# Reading an interface: a minibinder for dTDP-glucose 4,6-dehydratase

A loop tryptophan is the landmark of this site on the target, dTDP-glucose 4,6-dehydratase. The starting 64-residue minibinder meets it with both a loop and a sheet.

Target sequence: MTISNCSNNYGPWQFPEKLIPLITLNALEGKPLPVYGDGRNVRDWLYVEDHCEAIWTIMSRGRRGETYNIGGNSEEENIAVVHGICDILDEIRPRAGAGPRRELITFVTDRPGHDWRYAIDSSKLQSELGWAPRESFRTGLRKTILWYLENSRWVSRVRSGEYLKWIDEHYGPGGR

Starting binder sequence: MKTVRVPHPALDDPVDVEVDESAEQVNRLFEVEVDGERYLFLVQLNKIDGEYEPDPQLVAAKRL

Modelled complex:
């Protein structure tokens, strides 16, 4: 089995508690956008379709016993992610009579376990197997935001607590 | 080796992910059907304090 280290995923179907969908949905509704500390924690982001293609490529053509790292080449500070979401939403869903969505940003006390992450070096995957991410962070982020806008039924179901009940039924000790 | 059961509201049934306890991260692809379309769902699990997260992230990609 080929072992790989991978960047943070993002894209359609992500749980709304994760940074990108949480900020997207709060920004759509005019709710506060929480940012831990000064927002300078860095993550490398990998659009899910690019990630799937990389894994498929490694499974199909990778050398047995080799390790391939999968990076998105999209290092972003958390505050820059939040700014990007706000700016995209202000473009495609302008708020009548309200200011920019960046005004919703609320800095909160940083939590233990929020560490720096460095970019994943995927040069071996690129040179040996010819894979590189197709999406820039801006293009992948825009696709992700549009997906949440176009899939409001799924969003409503998840936020209404039906998902939490479903989790309890499948995971929780009392959720039989 | 152990198995982590991963639910997602887009899936009719949870998927089972086999993990090597020595790995800090596991990435797995599942071919699923959602609303008549075929997807490759990506499951990523990260190890926290010796355990894989109880609420694993699922992010889908479409593959025709």
């Amino acid at each position: 089995m080929t072992i790989s280290n991978c960047s943070n995923n993002y894209g359609p179907w992500q749980f709304p508690e994760k940074l990108i969908p949480l900020i997207t949905l709060n920004a759509l509704e005019g709710k506060p956008l929480p940012v831990y500390g000064d927002g300078r924690n860095v993550r490398d982001w990998l659009y899910v379709e690019d990630h799937c293609e990389a894994i498929w490529t490694i499974m199909s053509r990778g050398r047995r016993g080799e390790t391939y790292n999968i990076g998105g080449n999209s290092e972003e500070e958390n505050i820059a992610v939040v700014h990007g979401i706000c700016d995209i939403l202000d473009e495609i869903r302008p708020r009548a009579g309200a200011g920019p969505r960046r005004e919703l940003i609320t800095f909160v006390t940083d939590r233990p376990g929020h560490d720096w992450r460095y970019a994943i070096d995927s040069s071996k995957l690129q040179s040996e197997l010819g894979w590189a991410p197709r999406e820039s962070f801006r293009t992948g982020l825009r696709k992700t935001i549009l997906w949440y806008l176009e899939n409001s039924r799924w969003v409503s179901r998840v936020r209404s607590g039906e998902y939490l009940k479903w989790i309890d039924e499948h995971y929780g000790p009392g959720g039989r | 080796m152990k198995t982590v059961r991963v639910p997602h509201p887009a899936l009719d049934d949870p998927v089972d992910v086999e993990v090597d306890e020595s790995a800090e991260q596991v990435n797995r692809l599942f071919e699923v059907e959602v609303d008549g379309e075929r997807y490759l769902f990506l499951v990523q699990l990260n190890k926290i304090d010796g355990e894989y997260e109880p609420d694993p992230q699922l992010v889908a990609a479409k593959r025709l």

Nothing here comes from measurement: every structure and every effect on binding is predicted.

That tryptophan is target W13, whose backbone forms a hydrogen bond with binder H8. Binder P7 and P9 lie against helices bearing target W154, Y163, W166 and Y171, while the binder's strands cover target V48, H51 and C52. Each design mutates the incumbent, the best binder so far, and is compared with it.

## 1. R63N

Is R63N an upgrade or a downgrade for predicted binding? Neither; it is a sideways move.

In a binder loop, R63 has no lasting partner, and asparagine only grazes target E49. Binder Q25 also picks up target N5, without evident benefit. The starting design stays.

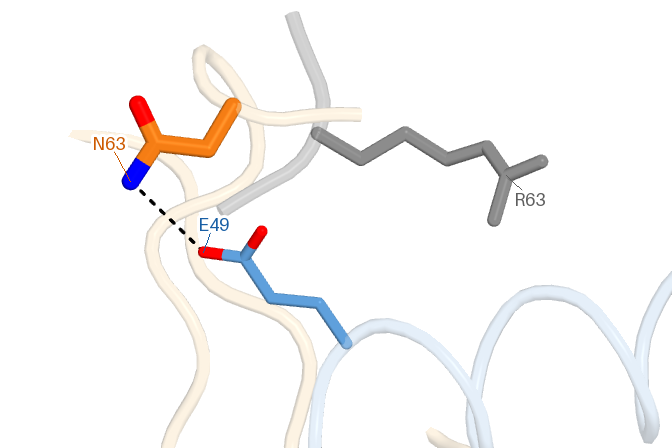
R63N near target E49, with the old side chain gray, the new one orange and the target's residues blue. These views use one predicted model apiece and draw its polar contacts as dashes; the description keeps to bonds found in a majority of the models.

## 2. R5K/Q57F

Is R5K/Q57F a gain or a loss for binding? A large predicted gain, and both mutations carry forward.

On the binder's fifth strand, Q57 rests against target Q14 and K18, whereas F57 spreads across target N9, Y10, G11, Q14 and V48. On the first strand, position 5 trades a backbone hydrogen bond to target Y171 for packing against it. Burial of the broad phenyl ring is the likelier cause, although this design cannot separate the mutations.

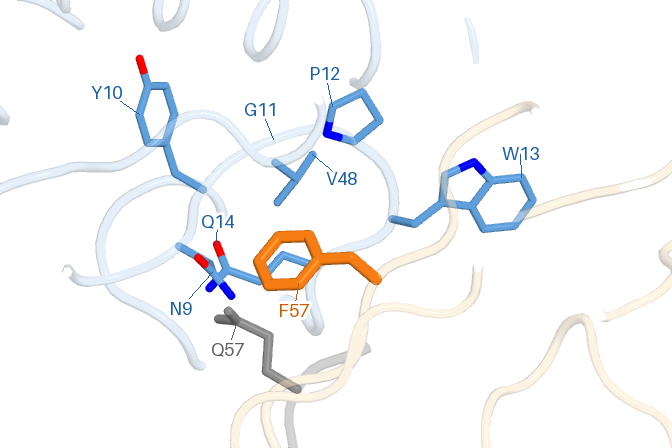
Q57F beside target N9 through Q14 and V48.

## 3. H8L

Is modelled binding worse or better with H8L? Far worse.

Binder H8 bonds to the backbone of target W13 while nestling among target W13, F15 and W154. Leucine merely brushes F15, and the binder shifts. This aromatic pocket seems to need more than hydrophobicity: leucine has neither a flat ring nor a side-chain hydrogen-bonding group.

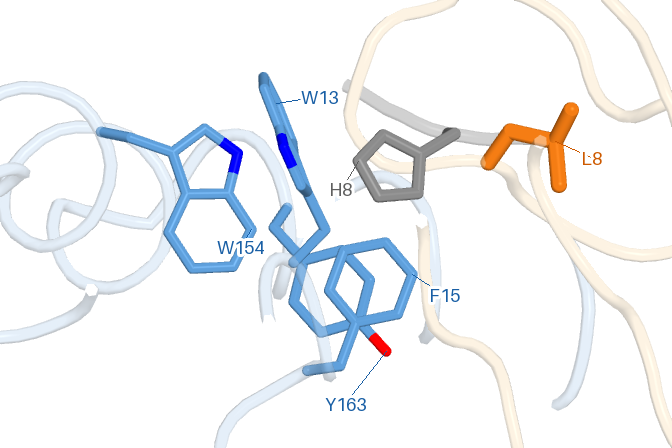
H8L with target W13, F15, W154 and Y163.

## 4. P7Q

A colleague asks whether P7Q binds more poorly or more strongly than the incumbent. Which is it? Much more poorly, by prediction.

In the incumbent's loop, P7 leans on target I167. Glutamine instead reaches target W166 and H170, hydrogen-bonding to H170 and, through its backbone, to Y171. Yet the binder moves, and its D55 loses a hydrogen bond to target Q14. Accommodating the longer side chain may cost more than the new bonds repay.

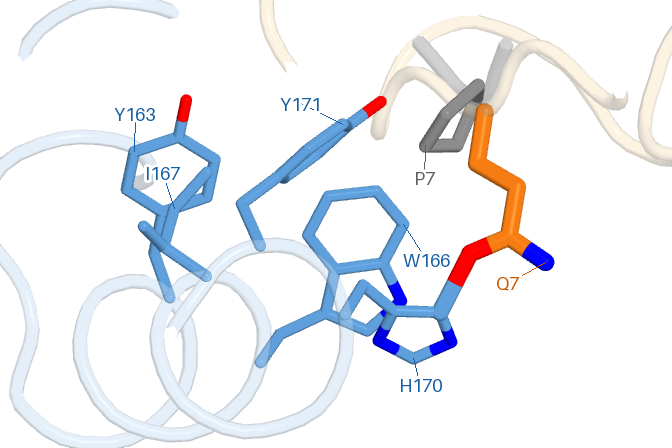
P7Q with target W166, I167, H170 and Y171.

## 5. P56I

Suppose P56I is swapped in. Would that be an upgrade? No, a large predicted downgrade.

Either residue at this fifth-strand position only skims target W13 and Q14. The losses lie elsewhere: binder H8, A10 and P14 part from target W154, W13 and Y171, respectively. Proline restricts the backbone, so it may hold a shape that supports those contacts.

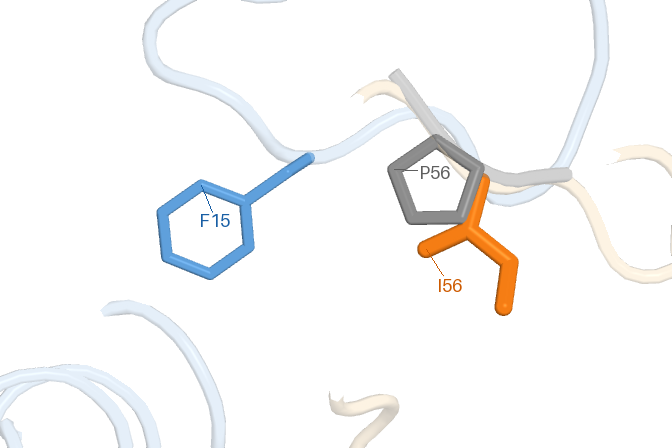
P56I near target F15.

## 6. E53D/A61E/R63N

Is E53D/A61E/R63N an upgrade? Yes, a predicted upgrade, and it becomes the incumbent.

None of the replaced residues holds a steady contact. Now binder D53, on the fifth strand, forms a salt bridge with target K18, and binder N63 hydrogen-bonds to target E49. Binder E61, in a loop, remains unengaged. The polar pairings look helpful, but no single mutation can claim the gain.

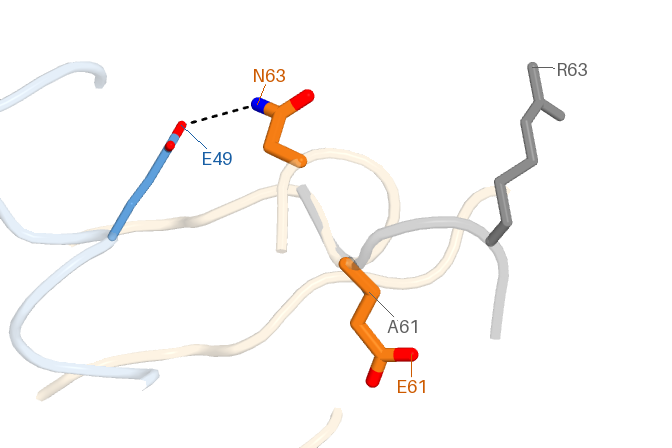
R63N and A61E with target E49.

## 7. P7A

For binding to the target, is P7A an upgrade or a downgrade? A computed upgrade, and it is kept.

Binder P7 now lies against target W166, I167 and Y171. Alanine exchanges I167 for target H170 and adds a backbone hydrogen bond to Y171, while binder P54 also settles against that tyrosine. Glutamine makes such a backbone bond too and fares badly, so alanine's small size probably matters.

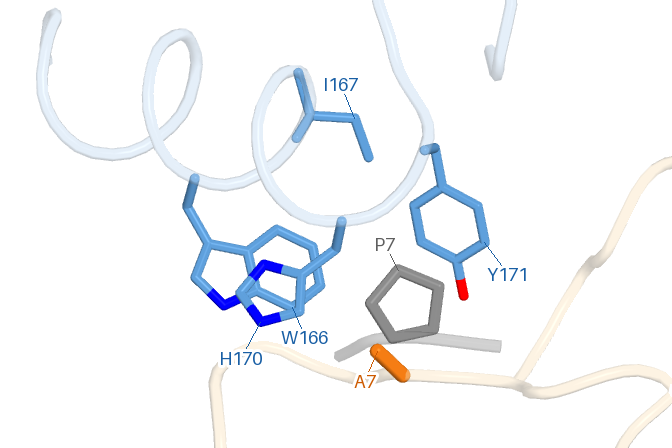
P7A with target W166, I167, H170 and Y171.

## 8. A7L/H8F/L42E

Would you call A7L/H8F/L42E a gain or a loss? Seemingly a heavy loss in predicted binding.

The binder cannot be placed reliably, so its new contacts are unknown. The mutations enlarge A7, remove the histidine that bonds to target W13, and put a charge where fourth-strand L42 covers target V48, H51 and C52. Any of these could contribute.

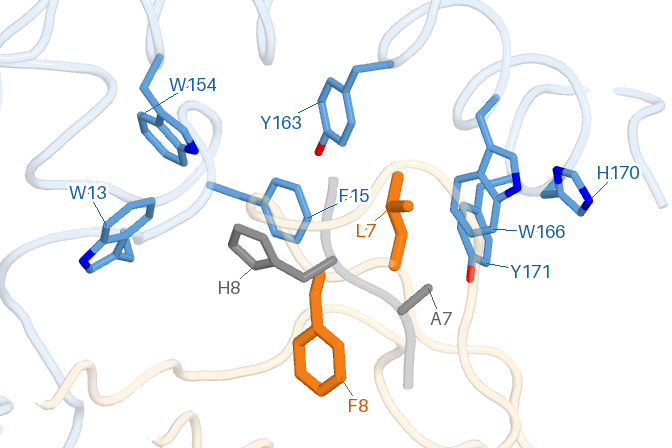
A7L and H8F with target W13, F15, W154, W166 and Y171.

## 9. V6S/Q44M/F57H

Is binding expected to be worse or better with V6S/Q44M/F57H? Much worse.

Binder position 6 gives up a faint touch on target Y171. On the fourth strand, M44 lies against target C6 and N9 but forfeits glutamine's hydrogen bond to the target S7 backbone. H57 keeps phenylalanine's neighbors and adds a bond to the target P12 backbone. Losing the S7 bond or burying a more polar ring could explain the drop.

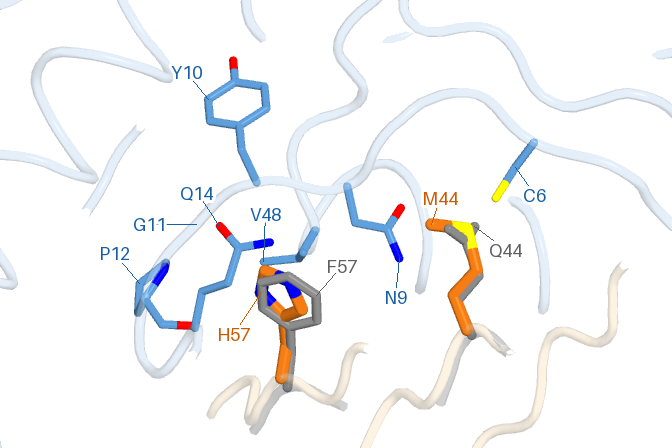
F57H and Q44M with target C6, N9, Y10, P12 and V48.

## 10. L42H

How would you answer a colleague asking whether L42H binds more weakly or more strongly? More weakly, according to the prediction.

Histidine preserves leucine's packing on target V48, H51 and C52 and adds hydrogen bonds to target N9 and H51. A polar group must shed water to be buried, and on this largely nonpolar patch the bonds may not cover that cost.

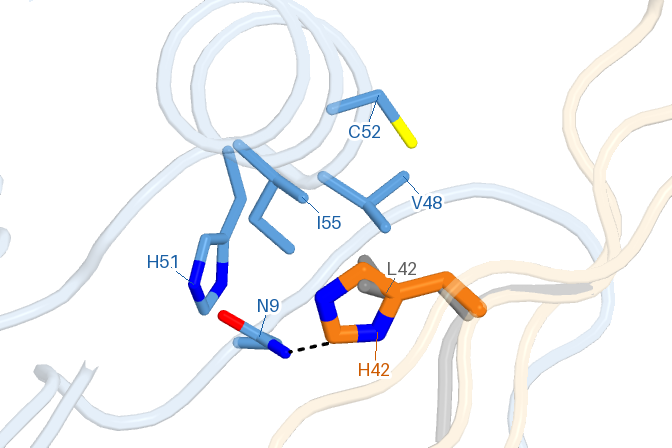
L42H with target N9, V48, H51 and C52.

## 11. A7P/P56T

Suppose the binder takes A7P/P56T. Is that an upgrade? No, a modelled downgrade.

Restoring P7 regains target I167 but sacrifices target H170 and the backbone bond to Y171. T56 only skirts target W13, Q14 and F15, whereas P56 sits against F15. Both changes plausibly hurt, in keeping with designs 5 and 7.

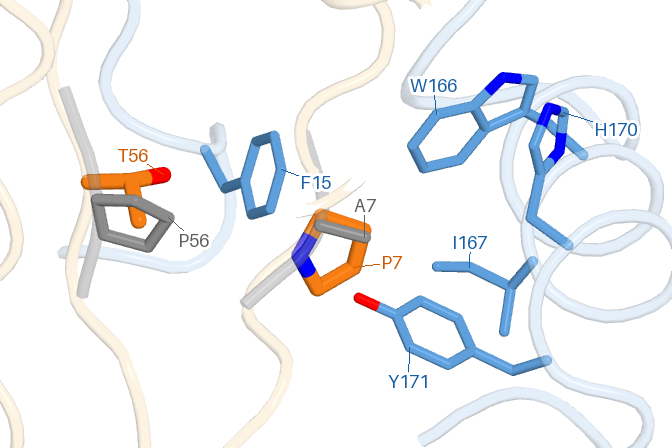
A7P/P56T with target F15, W166, I167, H170 and Y171.

## 12. D53E

Is D53E an upgrade? No, more of a predicted sidegrade, so D53 stays.

Glutamate keeps the charge but loses the salt bridge to target K18. That bridge therefore seems worth little, perhaps because water competes for it. With R63N also neutral alone in the starting binder, and E61 lacking a partner, the contacts leave the gain in design 6 unexplained.

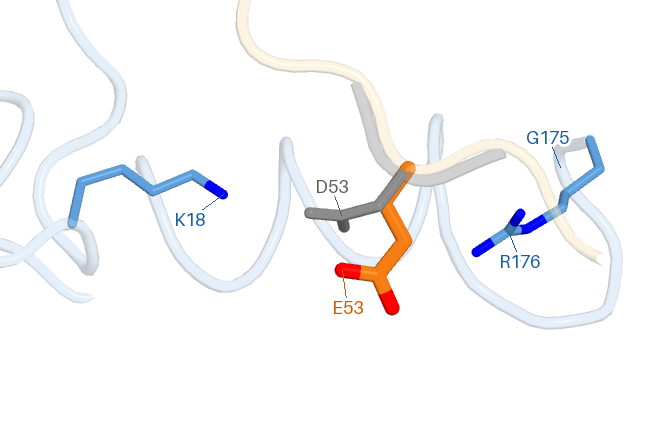
D53E with target K18, G175 and R176.

## 13. H8Y

Is H8Y an upgrade or a downgrade for binding? A steep predicted downgrade.

Tyrosine retains the bond to the target W13 backbone and the contact with target F15, but no longer packs against W13 or W154. Binder P9 and A10 also lose target W154 and W13, respectively. A ring and a hydrogen bond are apparently insufficient; histidine's compactness may let the whole loop seat.

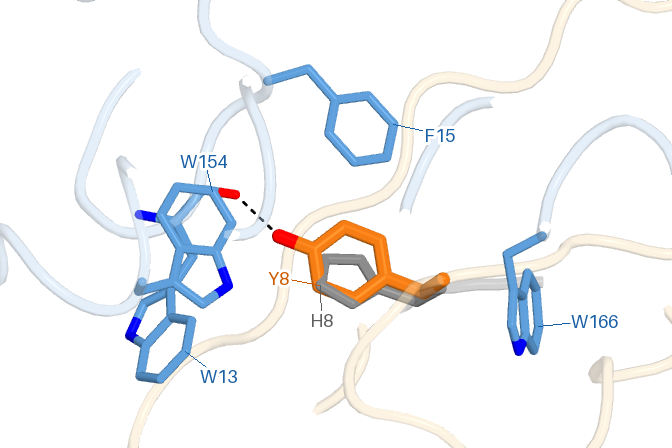
H8Y with target W13, F15, W154 and W166.

## 14. L40R/L64F

In your view, is L40R/L64F a gain or a loss? Seemingly a loss, as modelled.

Binder L40, on the fourth strand, covers target C52 and W56, while terminal L64 meets both of those plus target E49 and E53. Arginine scarcely reaches C52, and phenylalanine finds no stable contact. Leucine appears to fit this helix face better, though the blame cannot be divided.

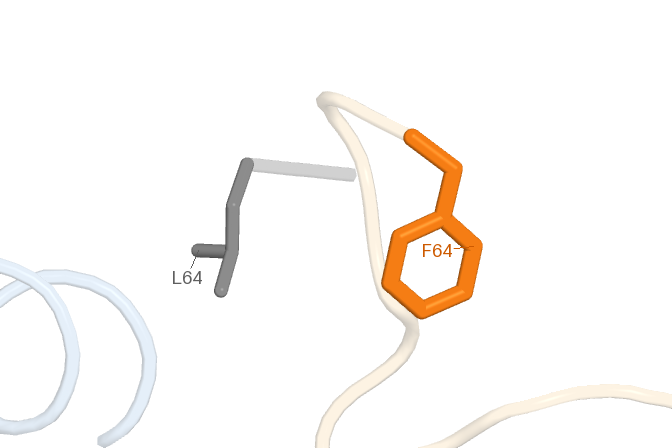
L64F, with no target residue near enough to draw.

## 15. K5R

Is computed binding worse or better with K5R? Neither; it is about unchanged, and K5 remains.

Both long, positive side chains only graze target Y171. Since undoing R5K costs nothing evident here, Q57F probably accounts for the gain in design 2.

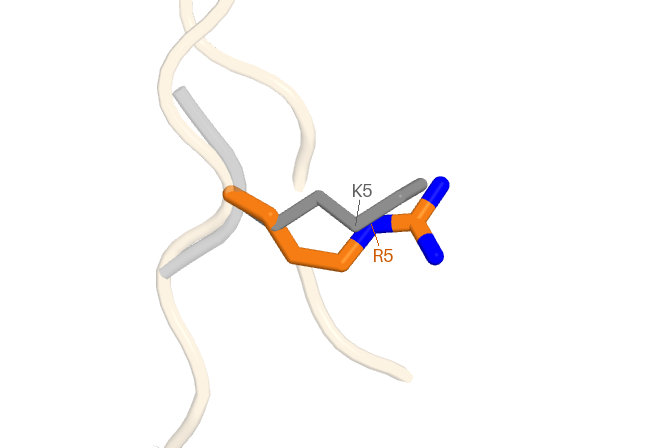
K5R, with no target residue near enough to draw.

## 16. N27H/L40S/F57R

A colleague wonders how N27H/L40S/F57R compares with the incumbent. What is your opinion? It is predicted to bind far more poorly.

On the third strand, H27 loosens asparagine's hold on target C6 and H51. Small S40 loses target C52 and hardly reaches W56. R57 replaces the phenyl ring's packing with a positive charge near target K18, where repulsion is likely. Binder H8 and Q44 also lose their bonds to the target backbone, so the damage is widespread and has no isolated cause.

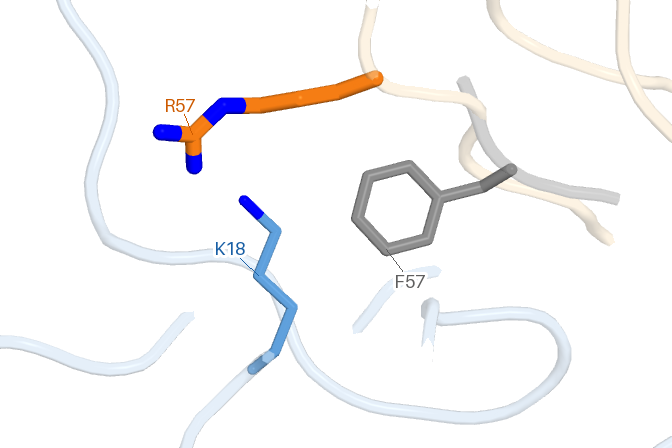
F57R near target K18.

## 17. P54F

Suppose P54F is introduced. Would binding improve? No, the prediction is more of a wash, and P54 stays.

Both residues at this fifth-strand position rest on target Y171, and F54 adds a backbone hydrogen bond to target K18. The position appears to tolerate bulk without rewarding it.

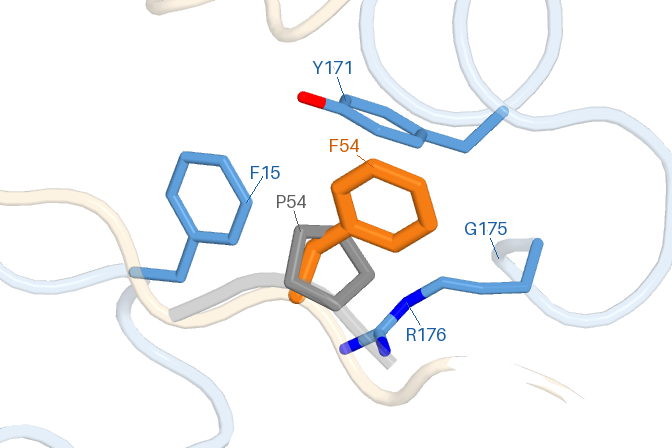
P54F with target F15, Y171, G175 and R176.

## 18. Q25A/N27H/V59S

Is Q25A/N27H/V59S an upgrade? No, a large computed downgrade.

On the third strand, A25 cannot make glutamine's hydrogen bond to the target C6 backbone, and H27 trades target H51 for I3. On the fifth, S59 keeps only traces of valine's packing against target V48, E49 and C52. Binder H8 and P9 lose contacts as well. Polar anchoring and nonpolar cover weaken together, and either may be responsible.

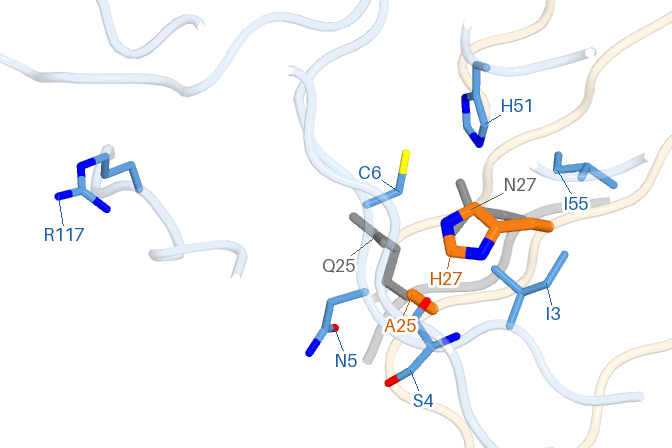
N27H and Q25A with target I3, S4, C6 and H51.

## What this target wants

The best overall is design 7, carrying R5K/P7A/E53D/Q57F/A61E/R63N. It is predicted to bind far better than the start, with a confidently modelled interface.

Final binder sequence: MKTVKVAHPALDDPVDVEVDESAEQVNRLFEVEVDGERYLFLVQLNKIDGEYDPDPFLVAEKNL

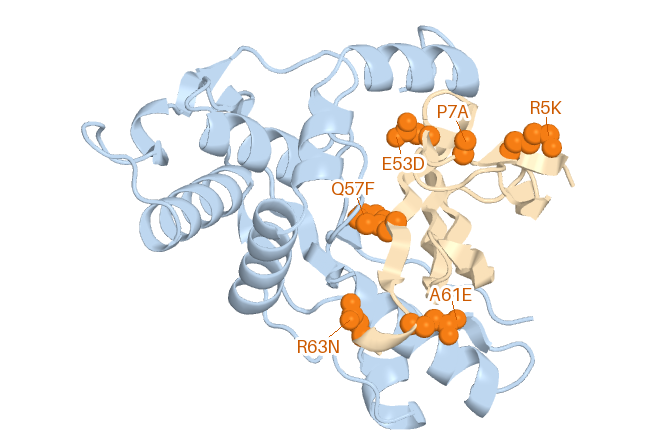
The final complex, with the target pale blue, the binder pale orange and side chains that differ from the start as orange spheres.

In the binder's loop, the predictions favor small alanine at 7, against target W166, H170 and Y171, and histidine at 8, among target W13, F15 and W154. On the sheet, they favor proline at 56, leucine at 42 and, by inference, a nonpolar aromatic ring at 57 beside target N9, Y10, G11, Q14 and V48.

With less certainty, because the evidence comes from combined mutations, they favor aliphatic side chains at binder 40, 59 and 64, asparagine at 27, and glutamines at 25 and 44 that bond to the target backbone. Binder positions 5, 53, 54 and 63 tolerate the alternatives tried.

The predictions argue against a long side chain at binder 7, leucine or a larger ring at 8, polar residues at 42, replacing P56 and, tentatively, a positive charge at 57 near target K18. Across the site, they favor a close fit over an extra hydrogen bond.